Side-chain changes in an antibody Fv designed against Mediator subunit 11

A lysine stands out from the helical surface of the target, met in the starting design by both an aromatic ring and an acidic side chain. The target is subunit 11 of the Mediator of RNA polymerase II transcription, from Digenea, and the binder is an antibody Fv. All structures and binding effects described here come from computation, not measurement.

Target sequence: MSSASSKDQQTVSLEARLSRLDEVERKIMLIMQHAGNALDELSKDRPTVKQVENHTHNFRVVLKEVETEMNAHISYLNQISAGLPYEGTTYAEAIDLYQAVDRLLLVKSKLYSLL

Starting design: VH: QVQLVQSGAEVKKPGASVKVSCKASGYDFLYYIMHWVRQAPGQGLEWMGYIFPSDDYTEYNQKFKDRVTMTRDTSTSTVYMELSSLRSEDTAVYYCARFDSEGLYLDYWGQGTLVTVSS VL: DVVMTQSPLSLPVTLGQPASISCRSSQSLQYDPDFTLLHWFQQRPGQSPRRLIYKASNRFSGVPDRFSGSGSGTDFTLKISRVEAEDVGVYYCSQALNMIFTFGGGTKVEIK

A model of the two together, with the target as the first chain:
Amino acid sequence: MSSASSKDQQTVSLEARLSRLDEVERKIMLIMQHAGNALDELSKDRPTVKQVENHTHNFRVVLKEVETEMNAHISYLNQISAGLPYEGTTYAEAIDLYQAVDRLLLVKSKLYSLL
Amino acid sequence: QVQLVQSGAEVKKPGASVKVSCKASGYDFLYYIMHWVRQAPGQGLEWMGYIFPSDDYTEYNQKFKDRVTMTRDTSTSTVYMELSSLRSEDTAVYYCARFDSEGLYLDYWGQGTLVTVSS
Amino acid sequence: DVVMTQSPLSLPVTLGQPASISCRSSQSLQYDPDFTLLHWFQQRPGQSPRRLIYKASNRFSGVPDRFSGSGSGTDFTLKISRVEAEDVGVYYCSQALNMIFTFGGGTKVEIK
Repeated sequence: MSSASSKDQQTVSLEARLSRLDEVERKIMLIMQHAGNALDELSKDRPTVKQVENHTHNFRVVLKEVETEMNAHISYLNQISAGLPYEGTTYAEAIDLYQAVDRLLLVKSKLYSLL
Repeated sequence: QVQLVQSGAEVKKPGASVKVSCKASGYDFLYYIMHWVRQAPGQGLEWMGYIFPSDDYTEYNQKFKDRVTMTRDTSTSTVYMELSSLRSEDTAVYYCARFDSEGLYLDYWGQGTLVTVSS
Repeated sequence: DVVMTQSPLSLPVTLGQPASISCRSSQSLQYDPDFTLLHWFQQRPGQSPRRLIYKASNRFSGVPDRFSGSGSGTDFTLKISRVEAEDVGVYYCSQALNMIFTFGGGTKVEIK
């Protein structure tokens, strides 16, 4: 039961993780939008404190969501890199995932510097 | 499919506390903020606060800050809202609702829990 | 604080006829140039609220084409082009400035 079911489950699990990573990328764009909206409000002649607070609060909320999902993906990547050999993953697909994670980690670090 | 199933109706006396549960299924519980909203009889909807299940972070409506506590149990995918020092005006249906950060919207709602506060 | 005012409070309508619900906010709900923090919920009798319209005019998936939202700034409208029996219930507008959700008083749509 475990061997054949494990390979099918690993493939489905990896596809689900890549789909979740795509969602994380979209949420990072929302973070940038909220940060931009806060900066645009601050650049007005008469900025509204409530609007700045609204934009920055939404920024922090989405950032926490992304941080949670990214930590889950990083933990998974650490597991598969430590568990050799990992038959459910091809080398090329793993490299694409690492590159996406590296991009997202860089954006996370840059966003934290704006707080 | 997303489901939020809440605990059953409760009758309480003034001064007591109530703890309402909301069990989530059909999505990744840790990745979505859960809000609590209440509705007094014949009245509109009133926001109470939210919890982020991954780290137990909460934000409360200042109206309830001293009386409300939100918690979660990640092993059962369940959030809790506890309201203490109950008054008759706390009689309401209490809803959990999932937050969608893309739309800034409450997209899925629990079935509601009626809490009645009477002597 | 943002006050949301709905009218009418009660809206009896004949099956197949249009319905129109007004929502007004005490301050602008324009979040950025591209969208407005105004949402609509439907609450059928004995049920919890369900999603209907987001960003003033966008239907959620599964919401029939007969529902449409319009408006900007402080004035918003929800229209039902042809009311069906399943549309009976209370409709709420809401906003989420500062993550404090404020809701209108509701409009009860009922069949006459």

Numbering is sequential along each chain, not by an antibody scheme, and binder residues are marked VH or VL. At the start, VH covers the target helix from H57 to E69, including that lysine, K64, and forms salt bridges with target R20 and R26. VL meets target H34, N37 and the stretch from Q51 to H57. Each variant is made from the working design, the best so far, and compared with it.

VH Y50->G removes a CDR-H2 side chain that hydrogen-bonds to target H57. The variant ranks lower and is dropped. It has no reliable modelled pose, but glycine cannot supply that side-chain bond and may also loosen the backbone.

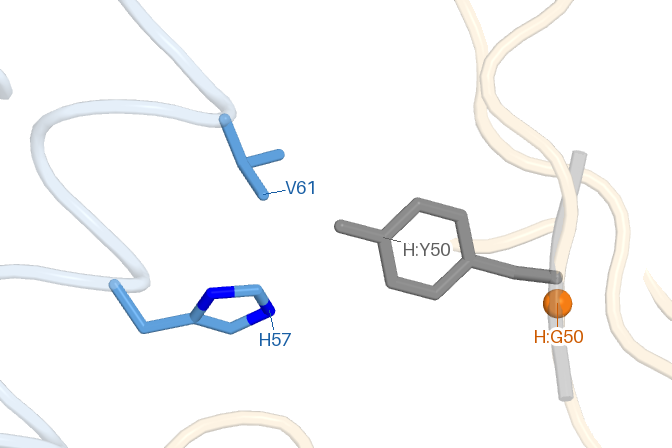
VH Y50->G overlaid on the earlier pose near target H57 and V61, with the old side chain gray, the new residue orange and target residues blue. Here and below, any dashes link polar atoms that lie close in one sampled model; the text follows the consensus of the predictions, so the two can differ.

VH L30->Y and VH S101->Q come together. The CDR-H1 leucine grazes target T68, while the CDR-H3 serine hydrogen-bonds to target E65. Computed binding goes down, and the placement of the Fv becomes uncertain. Glutamine may be too long to reproduce the serine's bond, though either change could be responsible.

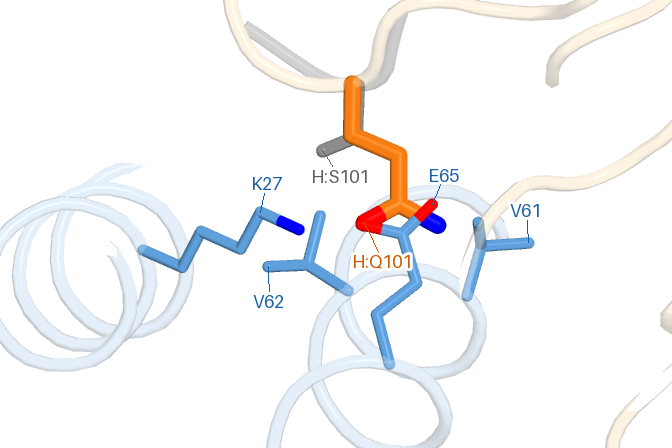
VH S101->Q overlaid on the earlier pose, with target K27, V61, V62 and E65.

VH Y32->E alters a CDR-H1 residue in marginal contact with target E23, and VH F52->L replaces the CDR-H2 ring lying against target K64 and E65. The pair is computed to be unfavorable. No dependable pose emerges, so repulsion from target E23 and lost ring packing are only plausible causes.

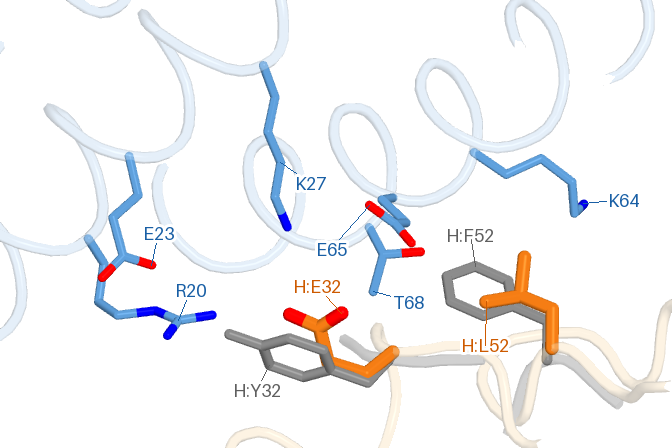
VH F52->L and VH Y32->E overlaid on the earlier pose, near target E23, K27, K64 and E65.

VH F52->L is next made alone, at the same contact with target K64 and E65. It is expected to hurt, and again the binding geometry is unresolved. A flat ring probably covers the aliphatic stems of these charged residues better than a branched leucine does.

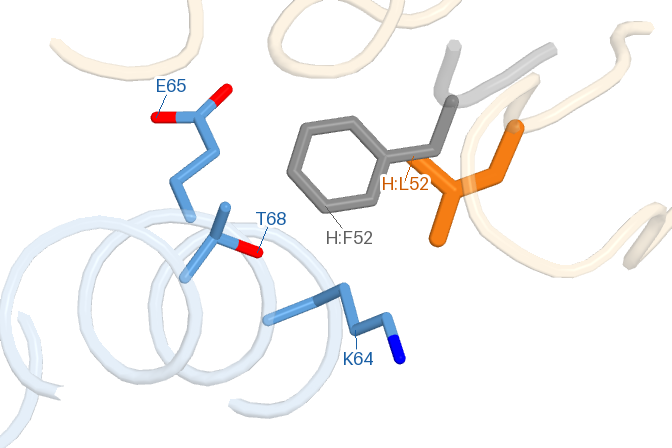
VH F52->L with target K64, E65 and T68.

One variant combines VH Y31->W, Y50->A, F99->E and E102->D. In the working design, VH Y31 rests on target T68 and E69, VH Y50 bonds to target H57, and VH F99 brushes target V61. VH E102 pairs with target R26 and lies against target L30. This combination ranks lower and cannot be placed with confidence. A lost hydrogen bond or the shorter reach of aspartate could contribute, but the effects cannot be separated.

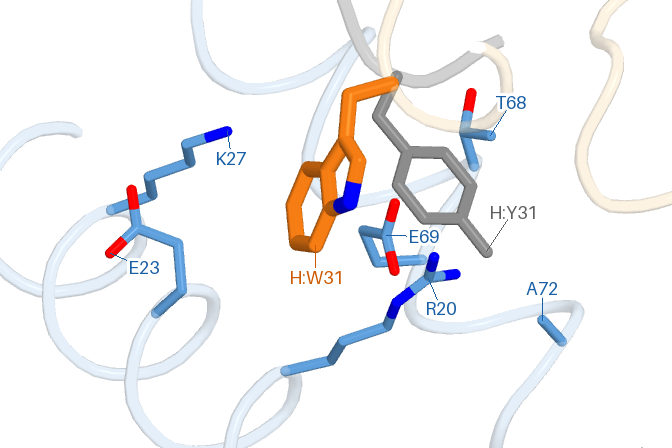
VH Y31->W with target R20, E23, K27, T68, E69 and A72.

VH E59->H changes a CDR-H2 residue that has no persistent contact with the target. Computed binding goes down, so the starting sequence remains the working design. The variant's pose is uncertain, and the contacts do not explain the loss.

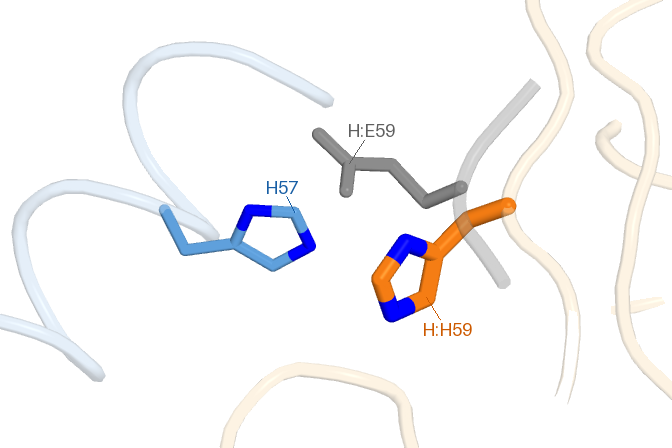
VH E59->H with target H57.

VH Y57->D replaces a CDR-H2 tyrosine that only skims target K64. The change is computed to be favorable and enters the working design. The aspartate forms a salt bridge with that lysine, which already has a partner in VH D55. A second carboxylate likely suits the positive charge better than a loosely placed ring.

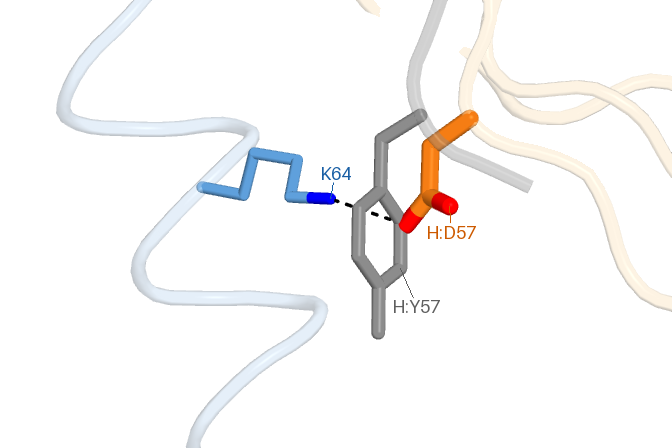
VH Y57->D with target K64.

VH D57->Q is paired with VL L97->R. The aspartate holds the new bridge to target K64, and the CDR-L3 leucine sits against target N54. The variant ranks far lower and is discarded. With no trustworthy pose, the cause can only be inferred: glutamine gives up the charge pairing, while arginine puts a long, charged group at a packing position.

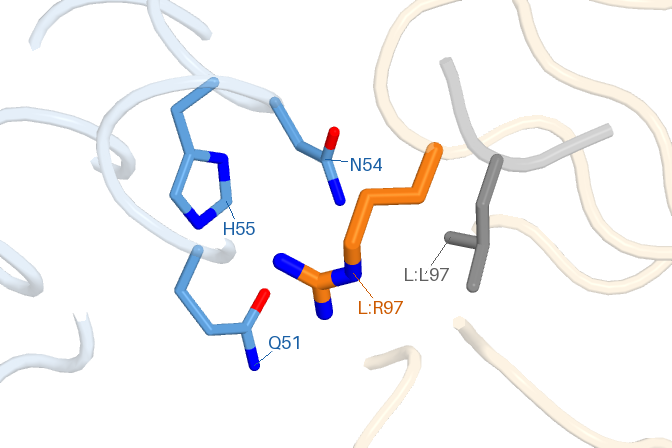
VL L97->R with target Q51, N54 and H55.

VL F35->E and VL N98->E introduce two acids. The CDR-L1 phenylalanine lightly touches target Q33, while the CDR-L3 asparagine lies against target N54 and makes a backbone hydrogen bond to target H57. Computed binding goes down sharply, and neither change is kept. The complex has no well-defined pose. Losing the ring may unsettle CDR-L1, but this variant does not show which change is costly.

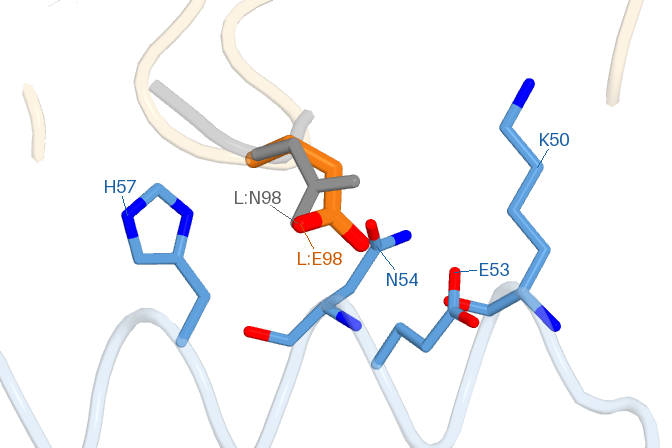
VL N98->E overlaid on the earlier pose, with target K50, E53, N54 and H57.

VL D32->K reverses the charge of a CDR-L1 residue that hydrogen-bonds to target Q33 and N37 and rests against the latter. The change is expected to hurt and is left out. Its new contacts cannot be assigned reliably. A long, positive side chain may fit these amides less well than a short hydrogen-bond acceptor.

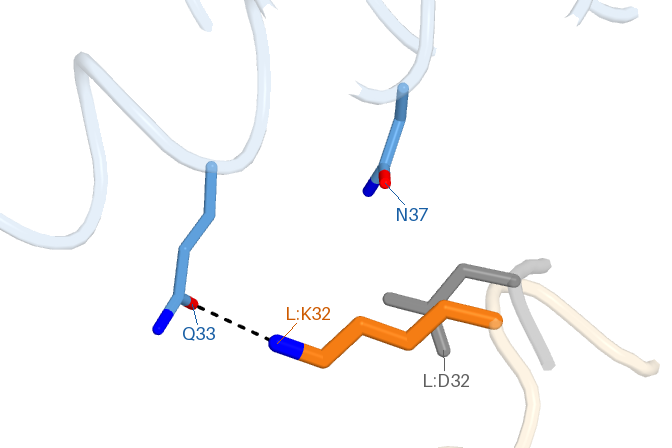
VL D32->K with target Q33 and N37.

VL N98->S shortens the residue that lies against target N54 and makes a backbone bond to target H57. This variant ranks higher and becomes the working design. Serine keeps both contacts, and neighboring VL L97 gains a backbone hydrogen bond to target N58, while VL Y31 stops packing against target N54. The smaller side chain may let CDR-L3 settle more comfortably on the helix.

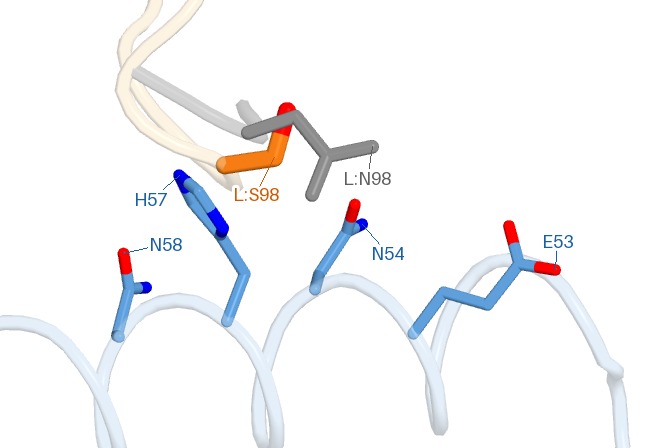
VL N98->S with target E53, N54, H57 and N58.

VH F29->L, Y31->F and I33->V, all in CDR-H1, are combined with VL D32->N. VH F29 has no stable target contact, VH Y31 covers target T68, E69 and A72, and VH I33 presses on target V61. VL D32 both packs against and hydrogen-bonds to target N37. Computed binding goes up, and all four changes are carried forward. VH F31 covers the same patch, suggesting that the hydroxyl is dispensable, and VH L29 still makes no lasting contact. VH V33 only grazes target V61 and E65, while VL N32 keeps the packing without the hydrogen bond. These contacts do not account for the gain, and no single change can be credited.

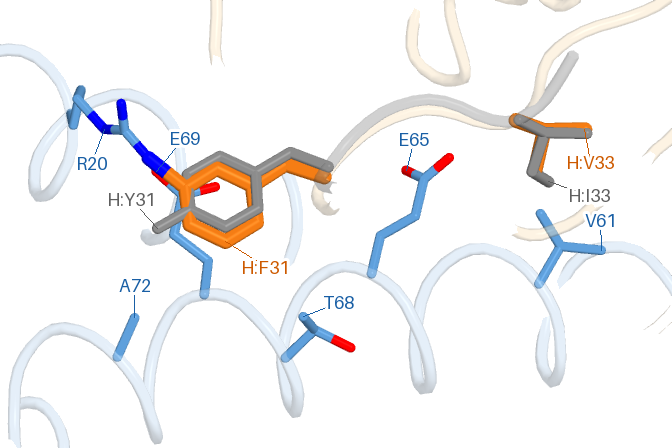
VH Y31->F and VH I33->V with target V61, E65, T68, E69 and A72.

VH D57->E lengthens the acid paired with target K64, and VL S98->E replaces the serine at target N54 and H57. Computed binding is about the same, so the working design stands. The bridge to target K64 persists. VL E98 forms a salt bridge with target K50 but sits near the like charge of target E53, and its backbone bond moves to target N54. VL L97 trades its bond to target N58 for packing on target N54. These gains and losses may cancel. Since glutamate appears tolerated here, VL F35->E becomes the likelier cause of the earlier steep drop with two VL acids.

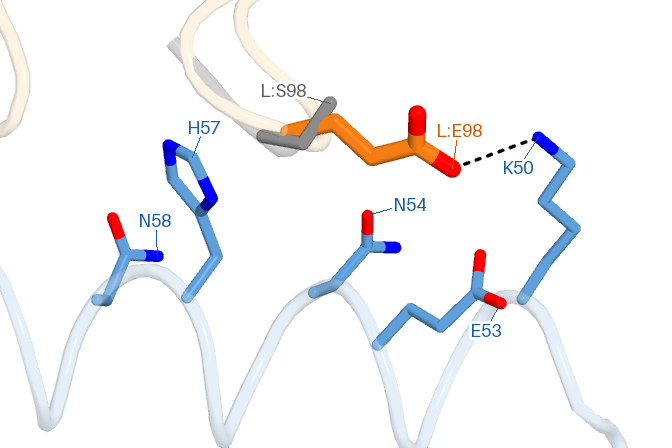
VL S98->E with target K50, E53, N54, H57 and N58.

VL N32->Q adds a methylene to the amide resting on target N37. The change is computed to be unfavorable and is not retained. Glutamine gains a hydrogen bond to target N37, but backbone bonds from VL Q30 to target Q51 and from VL Y31 to target H55 disappear. The extra length probably displaces CDR-L1, which would also fit the result with lysine.

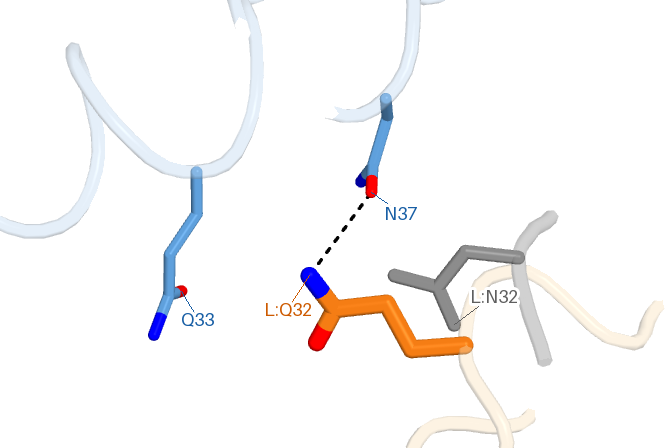
VL N32->Q with target Q33 and N37.

VH F99->Y accompanies VL Y31->S. The CDR-H3 phenylalanine has only glancing contact with target V61 and E65, whereas the CDR-L1 tyrosine hydrogen-bonds to target H34, H55 and N58 and packs against both histidines. Together the changes are expected to help, and both are adopted. VH Y99 remains peripheral, brushing target N58 and V61. VL S31 lies against target Q51 and H55, hydrogen-bonds to the latter and makes a backbone bond to target K44. VL F35 now packs against target H55, and VL L97 and VL S98 gain contacts with target N54. In exchange, VL Q30 and VL L97 lose their backbone bonds, and VL N32 loses its packing on target N37. Removing the bulky tyrosine may allow the VL loops to reseat, although neither change is tested alone.

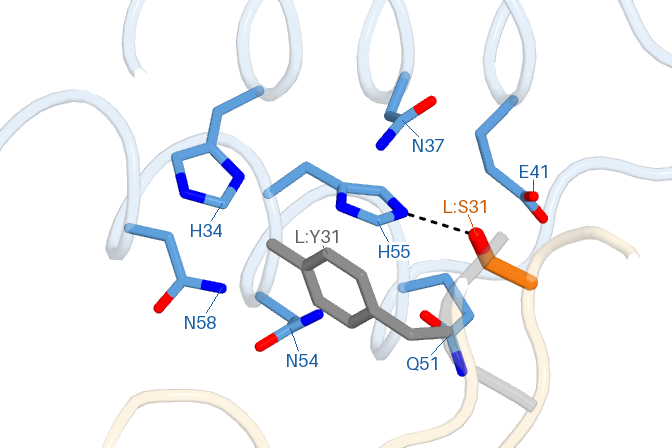
VL Y31->S with target H34, N37, Q51, N54, H55 and N58.

This variant is the best overall, ranking far higher than the start, with a confidently predicted interface. It carries VH F29->L, Y31->F, I33->V, Y57->D and F99->Y, along with VL Y31->S, D32->N and N98->S.

Final design: VH: QVQLVQSGAEVKKPGASVKVSCKASGYDLLFYVMHWVRQAPGQGLEWMGYIFPSDDDTEYNQKFKDRVTMTRDTSTSTVYMELSSLRSEDTAVYYCARYDSEGLYLDYWGQGTLVTVSS VL: DVVMTQSPLSLPVTLGQPASISCRSSQSLQSNPDFTLLHWFQQRPGQSPRRLIYKASNRFSGVPDRFSGSGSGTDFTLKISRVEAEDVGVYYCSQALSMIFTFGGGTKVEIK

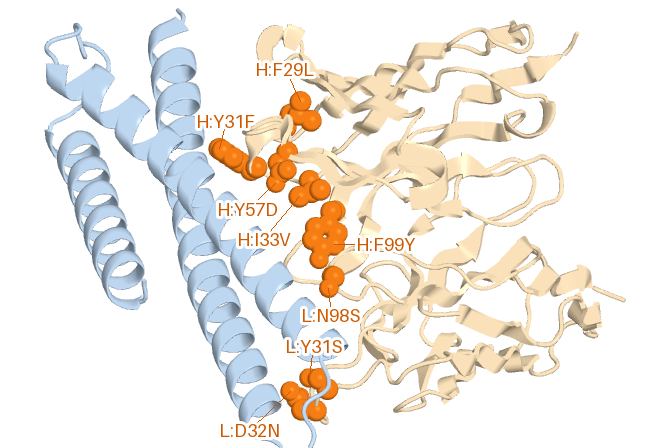
The final complex, with the target pale blue, the binder pale orange and side chains that differ from the start as orange spheres.

Against this target, the predictions favor surrounding target K64 with acids at VH 55 and 57 and an aromatic ring at VH 52. The best design also keeps a ring at VH 31 over target T68, E69 and A72, hydrogen bonds from VH Y50 to target H57 and from VH S101 to target E65, and a salt bridge from VH E102 to target R26. Of these four positions, only VH 50 is tested on its own.

On the polar surface around target N37, Q51, N54 and H55, the predictions favor compact polar side chains: serine at VL 98 and, on the evidence of combined changes, serine at VL 31 and asparagine at VL 32. VL F35, L97 and M99 supply nonpolar packing beside them. Changes to avoid include stripping the side chain from VH Y50, leucine at VH 52, histidine at VH 59 and long side chains at VL 32. Charged residues at VL 35 and 97 are also suspect, since each appears in a pair with a large computed loss.